Fitting a nanobody to a RES domain protein

This site on a RES domain-containing protein from Balneolaceae poses a mixed chemical problem. A binder must cover hydrophobic helix faces and an aromatic loop while accommodating nearby charged and polar groups, which are costly to take out of water.

Target sequence: MEVFRITKSSYSRDLNGEGARRHGGRWNAVGTPMLYTSEHESLAALEVLAHISLASAPDDLALVAIHIPNPGKPRIIRPEQLPDHWRSYPASDELAEMGTQWIQSQDSLLLKVPSVLIPSEWNILINPGHPDFDTIDIREVRPFQFDDRLRN

Starting nanobody: QVQLQESGGGLVQAGSSLRLACAATGSTVPPSNMGWYRQAPGKQRGMVAIILGDIFINYADSVKGRFTISRDNAKNTVYLQMNSLKPEDTATYYCHAAISELEGDLWETEHYWGQGTQVTVSS

The predicted pose of the binder on its target:
């Protein structure tokens, strides 16, 4: 199984979920490490676009492809299981609590959650504290830039 | 310090239109995200319309087809055009803005809220 994230080039080898632990995210409370990835490279790119203007896009981005040899049985949260406001911005604390409880449970290595941007597609959350976490491996790191035609 | 100033609220009859505006001032970094939220008495604040980055627009189901969000990045201003207003649209409308920076693999986001502008729609 392969999953994807886009980071600053200097952080492209960091898989520890420390940024999420320090600041929290949609699916984790502050203090809970979590590794955010997307099922597709294109979805990872769209997630970046939701935080920036293309005119101000960083020039030091890298695409990271992560290989998961033993994904096990991922836990799945479907849109029907979520509160009506789950796509809100800023994100609901309720979602962060759901993801934090999943981390603490050690239930699975992976949690599949719907993308707020494309709800029929999946972001893949990885528990850095899970016993099988050390089996995942970086398959590829390459420079990433948005196409110049998107700037117009 | 970023400040948000809303305008354009008021009392109107059902079926009328209003246009809300919210200007962001006091920042050298333009907001990455802007949006509108509303809160009626006795209810929780809910999303009405948001723009994420330059291109992702999302509306609450209750306003789709009647409300249009837009922004003018040169002025750091977000607008909400509200057509075919209903009594159910009566609420305090709050502007929201976010400034996000990618710090390595982490988005650091600061959130800002306006004071609110009242919209009242009578039958």
């Amino acid at each position: 199984m392969e999953v994807f994230r886009i980071t600053k080039s200097s952080y492209s080898r960091d898989l520890n979920g420390e940024g999420a632990r320090r600041h929290g995210g949609r699916w984790n409370a502050v203090g809970t490490p979590m590794l955010y990835t997307s099922e597709h490279e294109s979805l990872a790119a769209l997630e970046v676009l939701a935080h920036i203007s293309l005119a101000s896009a960083p020039d030091d981005l890298a695409l990271v492809a992560i290989h998961i040899p033993n994904p096990g049985k991922p836990r799945i949260i479907r849109p029907e299981q979520l509160p009506d406001h789950w796509r809100s911005y800023p994100a609901s604390d309720e979602l962060a609590e759901m993801g934090t409880q999943w981390i603490q449970s050690q239930d699975s290595l992976l949690l599949k959650v719907p993308s707020v941007l494309i709800p029929s597609e999946w972001n893949i959350l990885i528990n850095p504290g899970h016993p099988d976490f050390d089996t995942i491996d970086i398959r590829e790191v390459r420079p990433f830039q948005f196409d110049d035609r998107l700037r117009n | 310090q970023v400040q948000l100033q809303e305008s354009g609220g008021g009392l109107v009859q059902a079926g009328s239109s209003l246009r809300l505006a919210c200007a962001a001032t006091g920042s050298t970094v333009p907001p990455s995200n802007m949006g509108w939220y509303r809160q009626a008495p006795g209810k929780q604040r809910g999303m009405v319309a948001i723009i994420l980055g330059d291109i992702f627009i999302n509306y609450a189901d209750s306003v789709k087809g009647r409300f249009t969000i837009s922004r003018d990045n040169a002025k750091n201003t977000v607008y909400l055009q509200m057509n075919s207003l209903k009594p159910e649209d009566t609420a305090t409308y709050y502007c929201h803005a976010a400034i996000s920076e990618l710090e390595g693999d982490l988005w650091e986001t600061e959130h800002y809220w306006g004071q609110g502008t009242q919209v009242t729609v009578s039958s």

Nothing here is measured: all structures and effects on binding are computed predictions. Numbering runs sequentially along each chain, without an antibody scheme. Every swap is made in the binder, mostly around its three recognition loops, CDR1 to CDR3, and each variant is compared with the working design, the best so far.

1. Introducing Gly104His in CDR3 is predicted to raise binding. Glycine makes a backbone hydrogen bond with target Lys8. Histidine instead lies against target Tyr11, Glu18 and Arg22 and hydrogen-bonds to the arginine, so a polar ring seems to suit this partly aromatic, partly charged patch. The swap is kept.

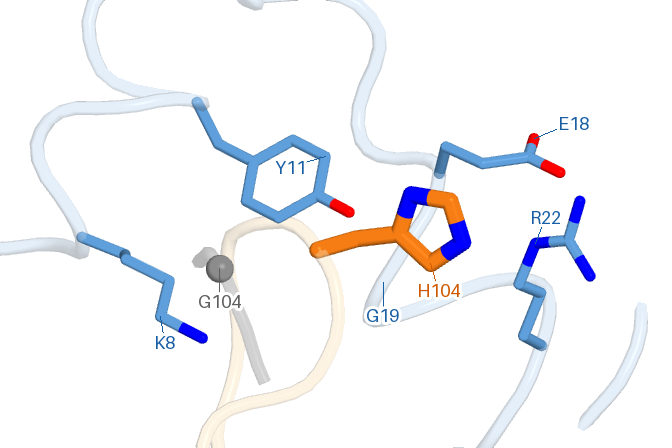
Gly104His near target Lys8, Tyr11, Glu18 and Arg22, with the old side chain gray, the new one orange and target residues blue. Here and below, any dashes link polar atoms that lie close in one sampled model; the description keeps to bonds found in a majority of the models.

2. The variant with Leu52Tyr and Phe56Tyr in CDR2 loses predicted strength against the working design. Position 52 still meets target Ala50 and Tyr89, but position 56 leaves target Leu46, Leu49 and Ala50, retaining only Leu117. Added bulk or polarity may fit this hydrophobic patch poorly, though neither swap is isolated here.

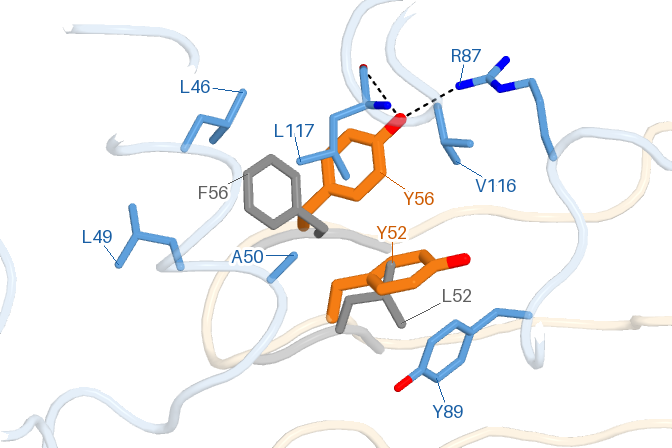
Leu52Tyr and Phe56Tyr near target Leu46, Leu49, Ala50, Tyr89 and Leu117.

3. Assuming the binder acquires Gly53Met and Asp54Ser in CDR2, the complex is expected to be far less stable. Originally, the glycine grazes target Leu49, Ala50 and Ile52, while the aspartate hydrogen-bonds to target Ser53 and the Leu54 backbone. The variant cannot be placed reliably, so no new contacts explain the loss.

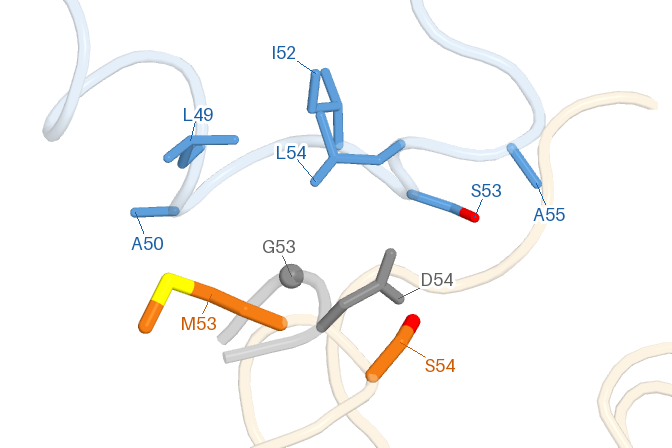
Gly53Met and Asp54Ser near target Leu49, Ala50, Ser53 and Leu54.

4. Glu103Pro with His104Gly probably leaves the binder holding less tightly, as modelled. The glutamate's contact with target His23 and the histidine's hold on target Glu18 and Arg22 give way to glancing contacts around Lys8 and Tyr11. Undoing the histidine swap could account for this, leaving proline's share unclear.

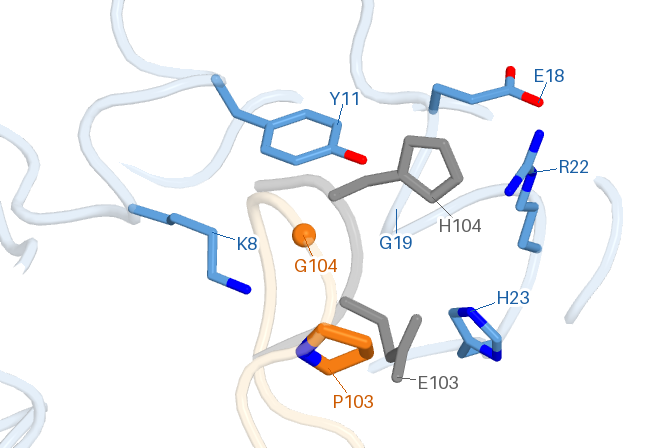
Glu103Pro and His104Gly near target Lys8, Tyr11, Arg22 and His23.

5. Introduced into CDR3, Leu106Tyr gives a greatly improved predicted affinity. Both side chains rest on target Gly19, Ala20 and Tyr36, but a flat ring may fit them more closely and settle the loop. Consistent with that, binder Glu103 and Asp105 gain backbone hydrogen bonds to target His23 and Thr7, respectively. The swap joins the working design.

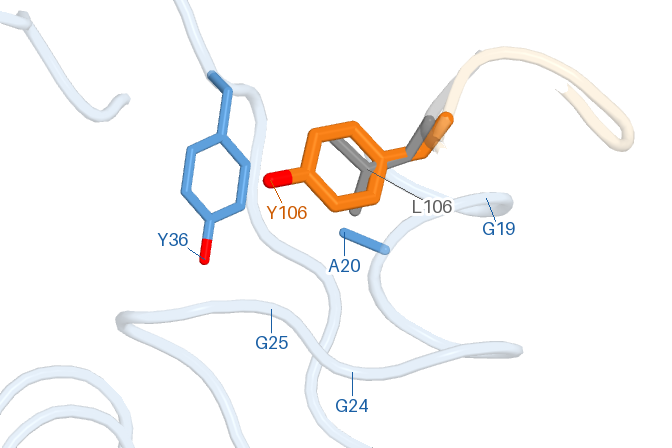
Leu106Tyr near target Gly19, Ala20 and Tyr36.

6. Taken on its own, Tyr106Ile appears to strongly disfavor modelled binding. Isoleucine reaches the same target residues, plus His23, yet both newly gained backbone hydrogen bonds disappear. Like leucine, it may lack the shape to seat the loop: touching more residues need not mean fitting better.

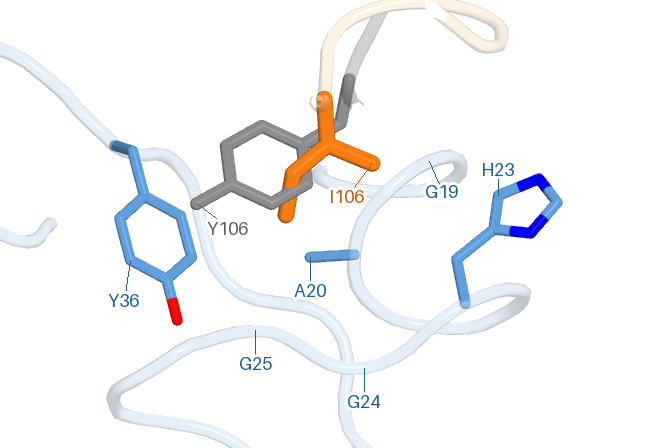
Tyr106Ile near target Gly19, Ala20, His23 and Tyr36.

7. Introducing Glu108Pro in CDR3 is predicted to lower binding sharply. Either residue touches target His23, but binder Glu103 now loses its hold on that histidine, and binder Ser32 loses its hydrogen bond to the target His51 backbone. Proline's constrained backbone may reshape the loop.

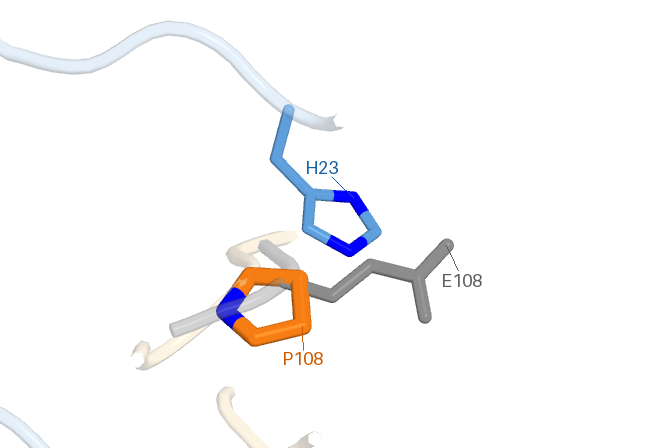
Glu108Pro beside target His23.

8. The Asp105Gln variant loses much predicted strength against the working design. Aspartate forms a salt bridge with target Arg5 and hydrogen bonds with Thr7 and Gly19. Glutamine keeps a backbone bond to Arg5 but turns toward target Tyr11, Asp14 and Asn16. Those contacts apparently cannot replace a short, charged anchor in CDR3.

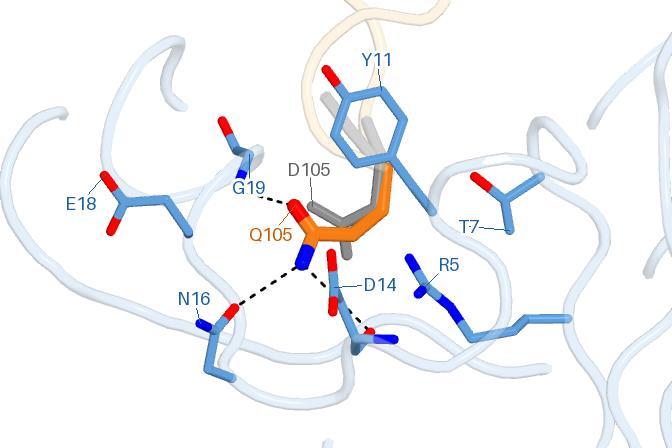
Asp105Gln near target Arg5, Thr7, Tyr11, Asp14 and Asn16.

9. Should the binder acquire Ala98Glu in CDR3, the complex is expected to be much less stable. Both residues touch target Tyr89, but with glutamate present, binder Asn33 loses its hydrogen bond and packing with that tyrosine. A larger, charged group probably crowds the ring's surroundings.

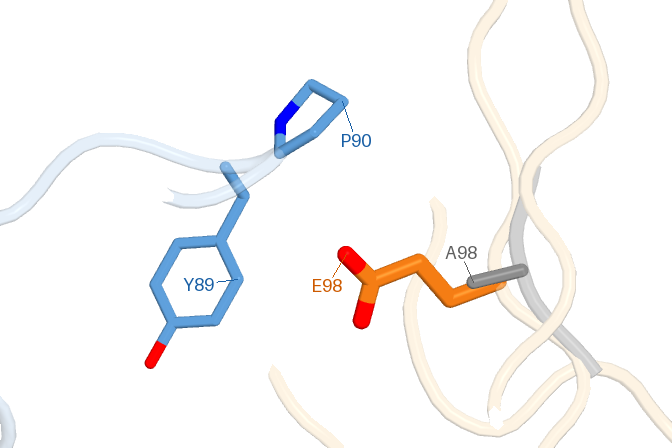
Ala98Glu near target Tyr89 and Pro90.

10. Pro30Val in CDR1 probably leaves the binder holding about as tightly, by prediction. Proline only brushes target Ser56, whereas valine rests against target Ser53. Meanwhile binder Asp54 loses its hydrogen bond to Ser53, so gain and loss may cancel. Proline stays.

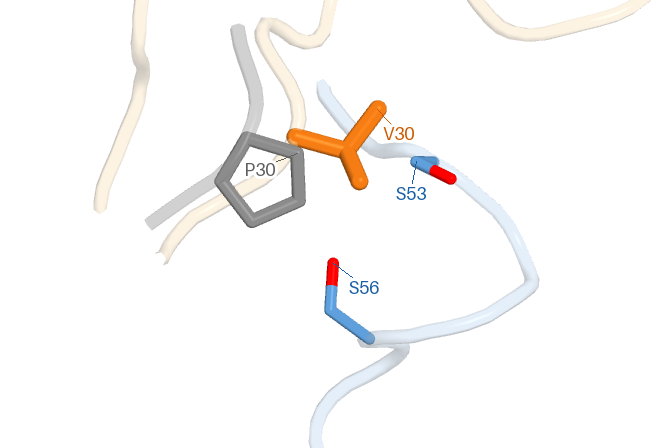
Pro30Val near target Ser53 and Ser56.

11. Introduced into the binder, Glu108Tyr gives a badly compromised computed affinity. Contact with target His23 survives, but binder Glu103 loses its backbone bond there, and binder Leu52 and Phe56 leave target Ala50. Proline at 108 costs the same bond, suggesting that glutamate helps position the loop.

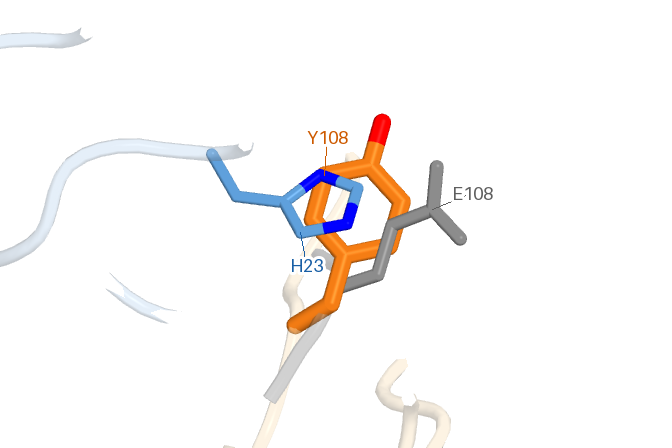
Glu108Tyr beside target His23.

12. Taken alone, Leu52Phe appears to disfavor predicted binding. The ring retains target Ala50 and Tyr89 and adds Leu117, but binder Phe56 loses target Leu49 and Ala50. Tyrosine at 52 accompanies a similar retreat, so an aromatic residue here may displace its neighbor.

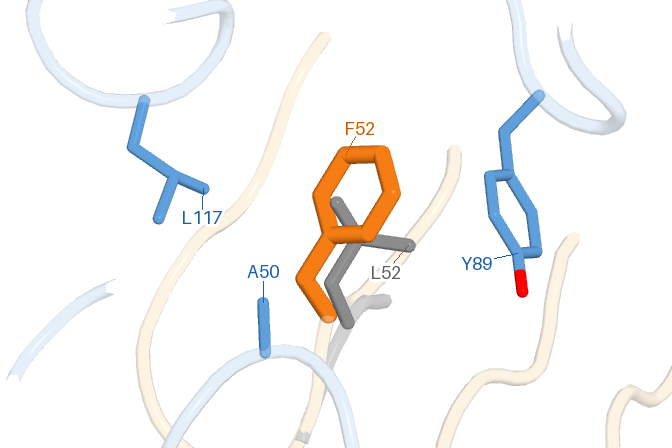
Leu52Phe near target Ala50, Tyr89 and Leu117.

13. Introducing Gly53Leu is expected to lower binding greatly. Leucine presses on target Leu49, which glycine only skims, but binder Asn33 loses its hydrogen bond to target Tyr89, binder Leu52 leaves that ring, and binder Asp54 no longer bonds to target Ser53. Together with the methionine variant, this suggests little room for bulk.

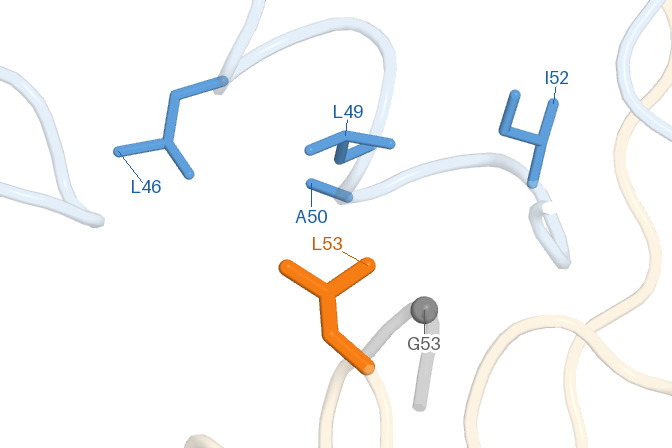
Gly53Leu near target Leu46, Leu49, Ala50 and Ile52.

14. The interaction made by the Phe56Ser variant loses computed strength against the working design. Phenylalanine covers target Leu46, Leu49, Ala50 and Leu117, while serine finds no lasting partner. The small polar side chain presumably leaves this greasy patch exposed.

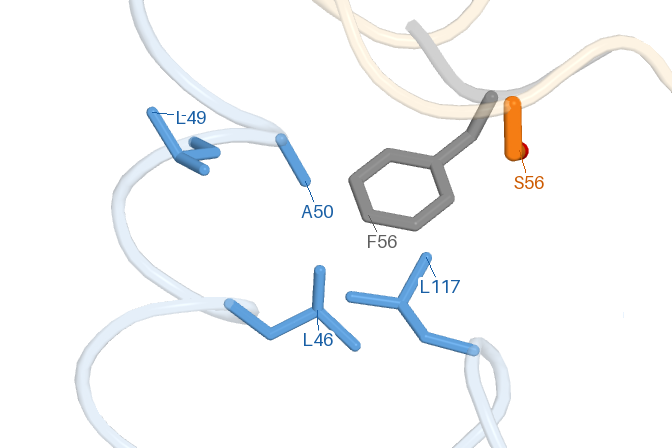
Phe56Ser near target Leu46, Leu49, Ala50 and Leu117.

15. Assuming the binder acquires Asp54Glu and Asn58Ile in CDR2, the complex is predicted to be more stable. Glutamate preserves the hydrogen bond to target Ser53, and isoleucine leans on target Arg87, where asparagine has no consistent contact. Binder Tyr37 also gains packing against target Tyr89 and Pro90. Broader nonpolar contact may help, though neither swap can be credited separately. Both are kept.

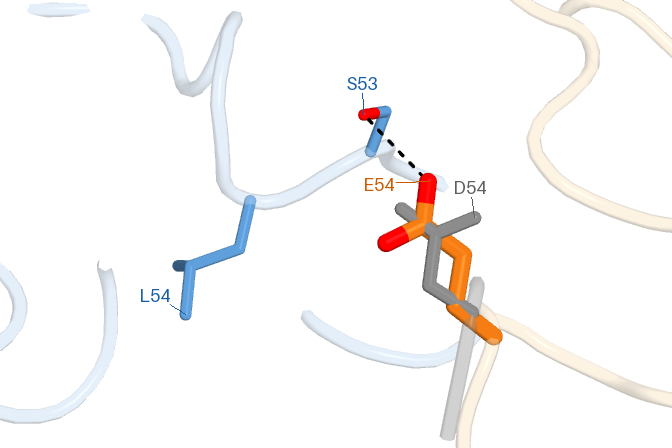
Asp54Glu near target Ser53 and Leu54.

16. Ser32Asp in CDR1 with Tyr106Trp probably leaves the binder holding far less tightly, as modelled. Aspartate lacks serine's hydrogen bond to the target His51 backbone. Tryptophan keeps tyrosine's partners and adds target His23 and Gly24, but binder Glu103 loses its salt bridge with target Arg22. The new charge, the larger ring or both could be responsible.

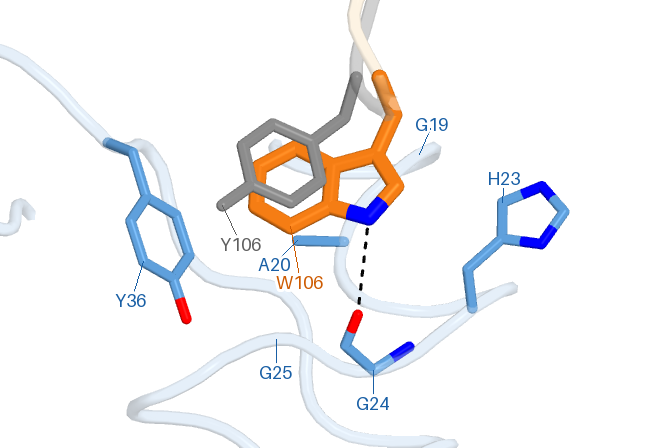
Tyr106Trp near target Gly19, Ala20, His23, Gly24 and Tyr36.

17. Introduced into the binder, Ser32Ala gives a roughly conserved predicted affinity. Alanine still touches target Ile52 but gives up His51, including the hydrogen bond. That bond therefore seems dispensable, and its loss alone is unlikely to explain the previous variant. Serine stays.

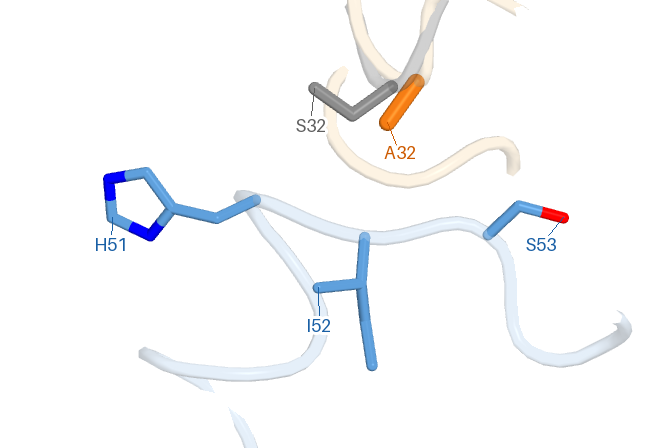
Ser32Ala near target His51, Ile52 and Ser53.

18. On its own, Trp107Thr in CDR3 appears to disfavor computed binding heavily. Tryptophan spans target Val48, His51 and Ile52, whereas threonine scarcely reaches His51. Binder Ser100, Leu102 and His104 also shed contacts, suggesting that the broad ring both covers the target and braces the loop.

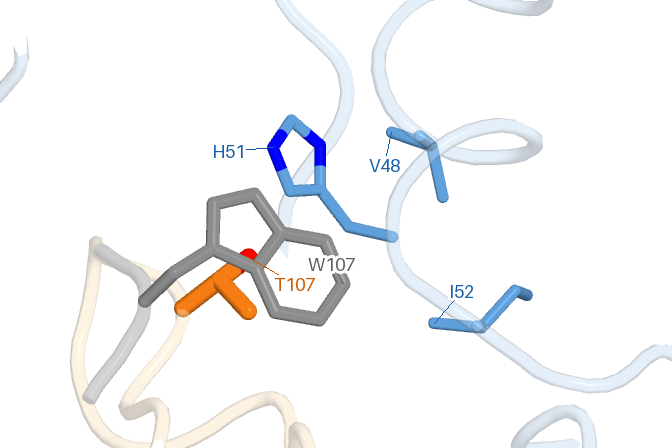
Trp107Thr near target Val48, His51 and Ile52.

The best design overall is variant 15, carrying Asp54Glu, Asn58Ile, Gly104His and Leu106Tyr. It is predicted to bind far better than the starting nanobody, with a confidently modelled interface.

Final sequence: QVQLQESGGGLVQAGSSLRLACAATGSTVPPSNMGWYRQAPGKQRGMVAIILGEIFIIYADSVKGRFTISRDNAKNTVYLQMNSLKPEDTATYYCHAAISELEHDYWETEHYWGQGTQVTVSS

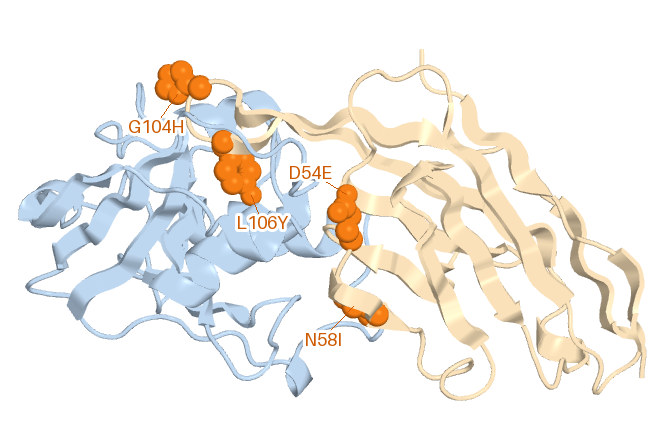
The final complex, with the target pale blue, the binder pale orange and side chains that differ from the start as orange spheres.

The predictions favor a CDR3 with a polar ring, His104, beside target Tyr11 and Arg22, and a short acid, Asp105, paired with target Arg5. They also favor binder Tyr106 over target Gly19, Ala20 and Tyr36, binder Trp107 across target Val48, His51 and Ile52, and binder Glu108 beside target His23.

In CDR2, they favor Phe56 on the target's leucine-rich patch, with Leu52 and Gly53 nearby and Glu54 and Ile58 as a pair. Target Tyr89 is surrounded by binder residues including Asn33, Tyr37, His96, His111 and a small Ala98.

Binder positions 30 and 32 tolerate the modest single swaps tried. The changes to avoid are added bulk at 52 or 53, a large acid at 98, loss of the acids at 105 or 108, and removal of the rings at 56, 106 or 107. On this target, a new contact often fails to repay the neighboring ones it disturbs.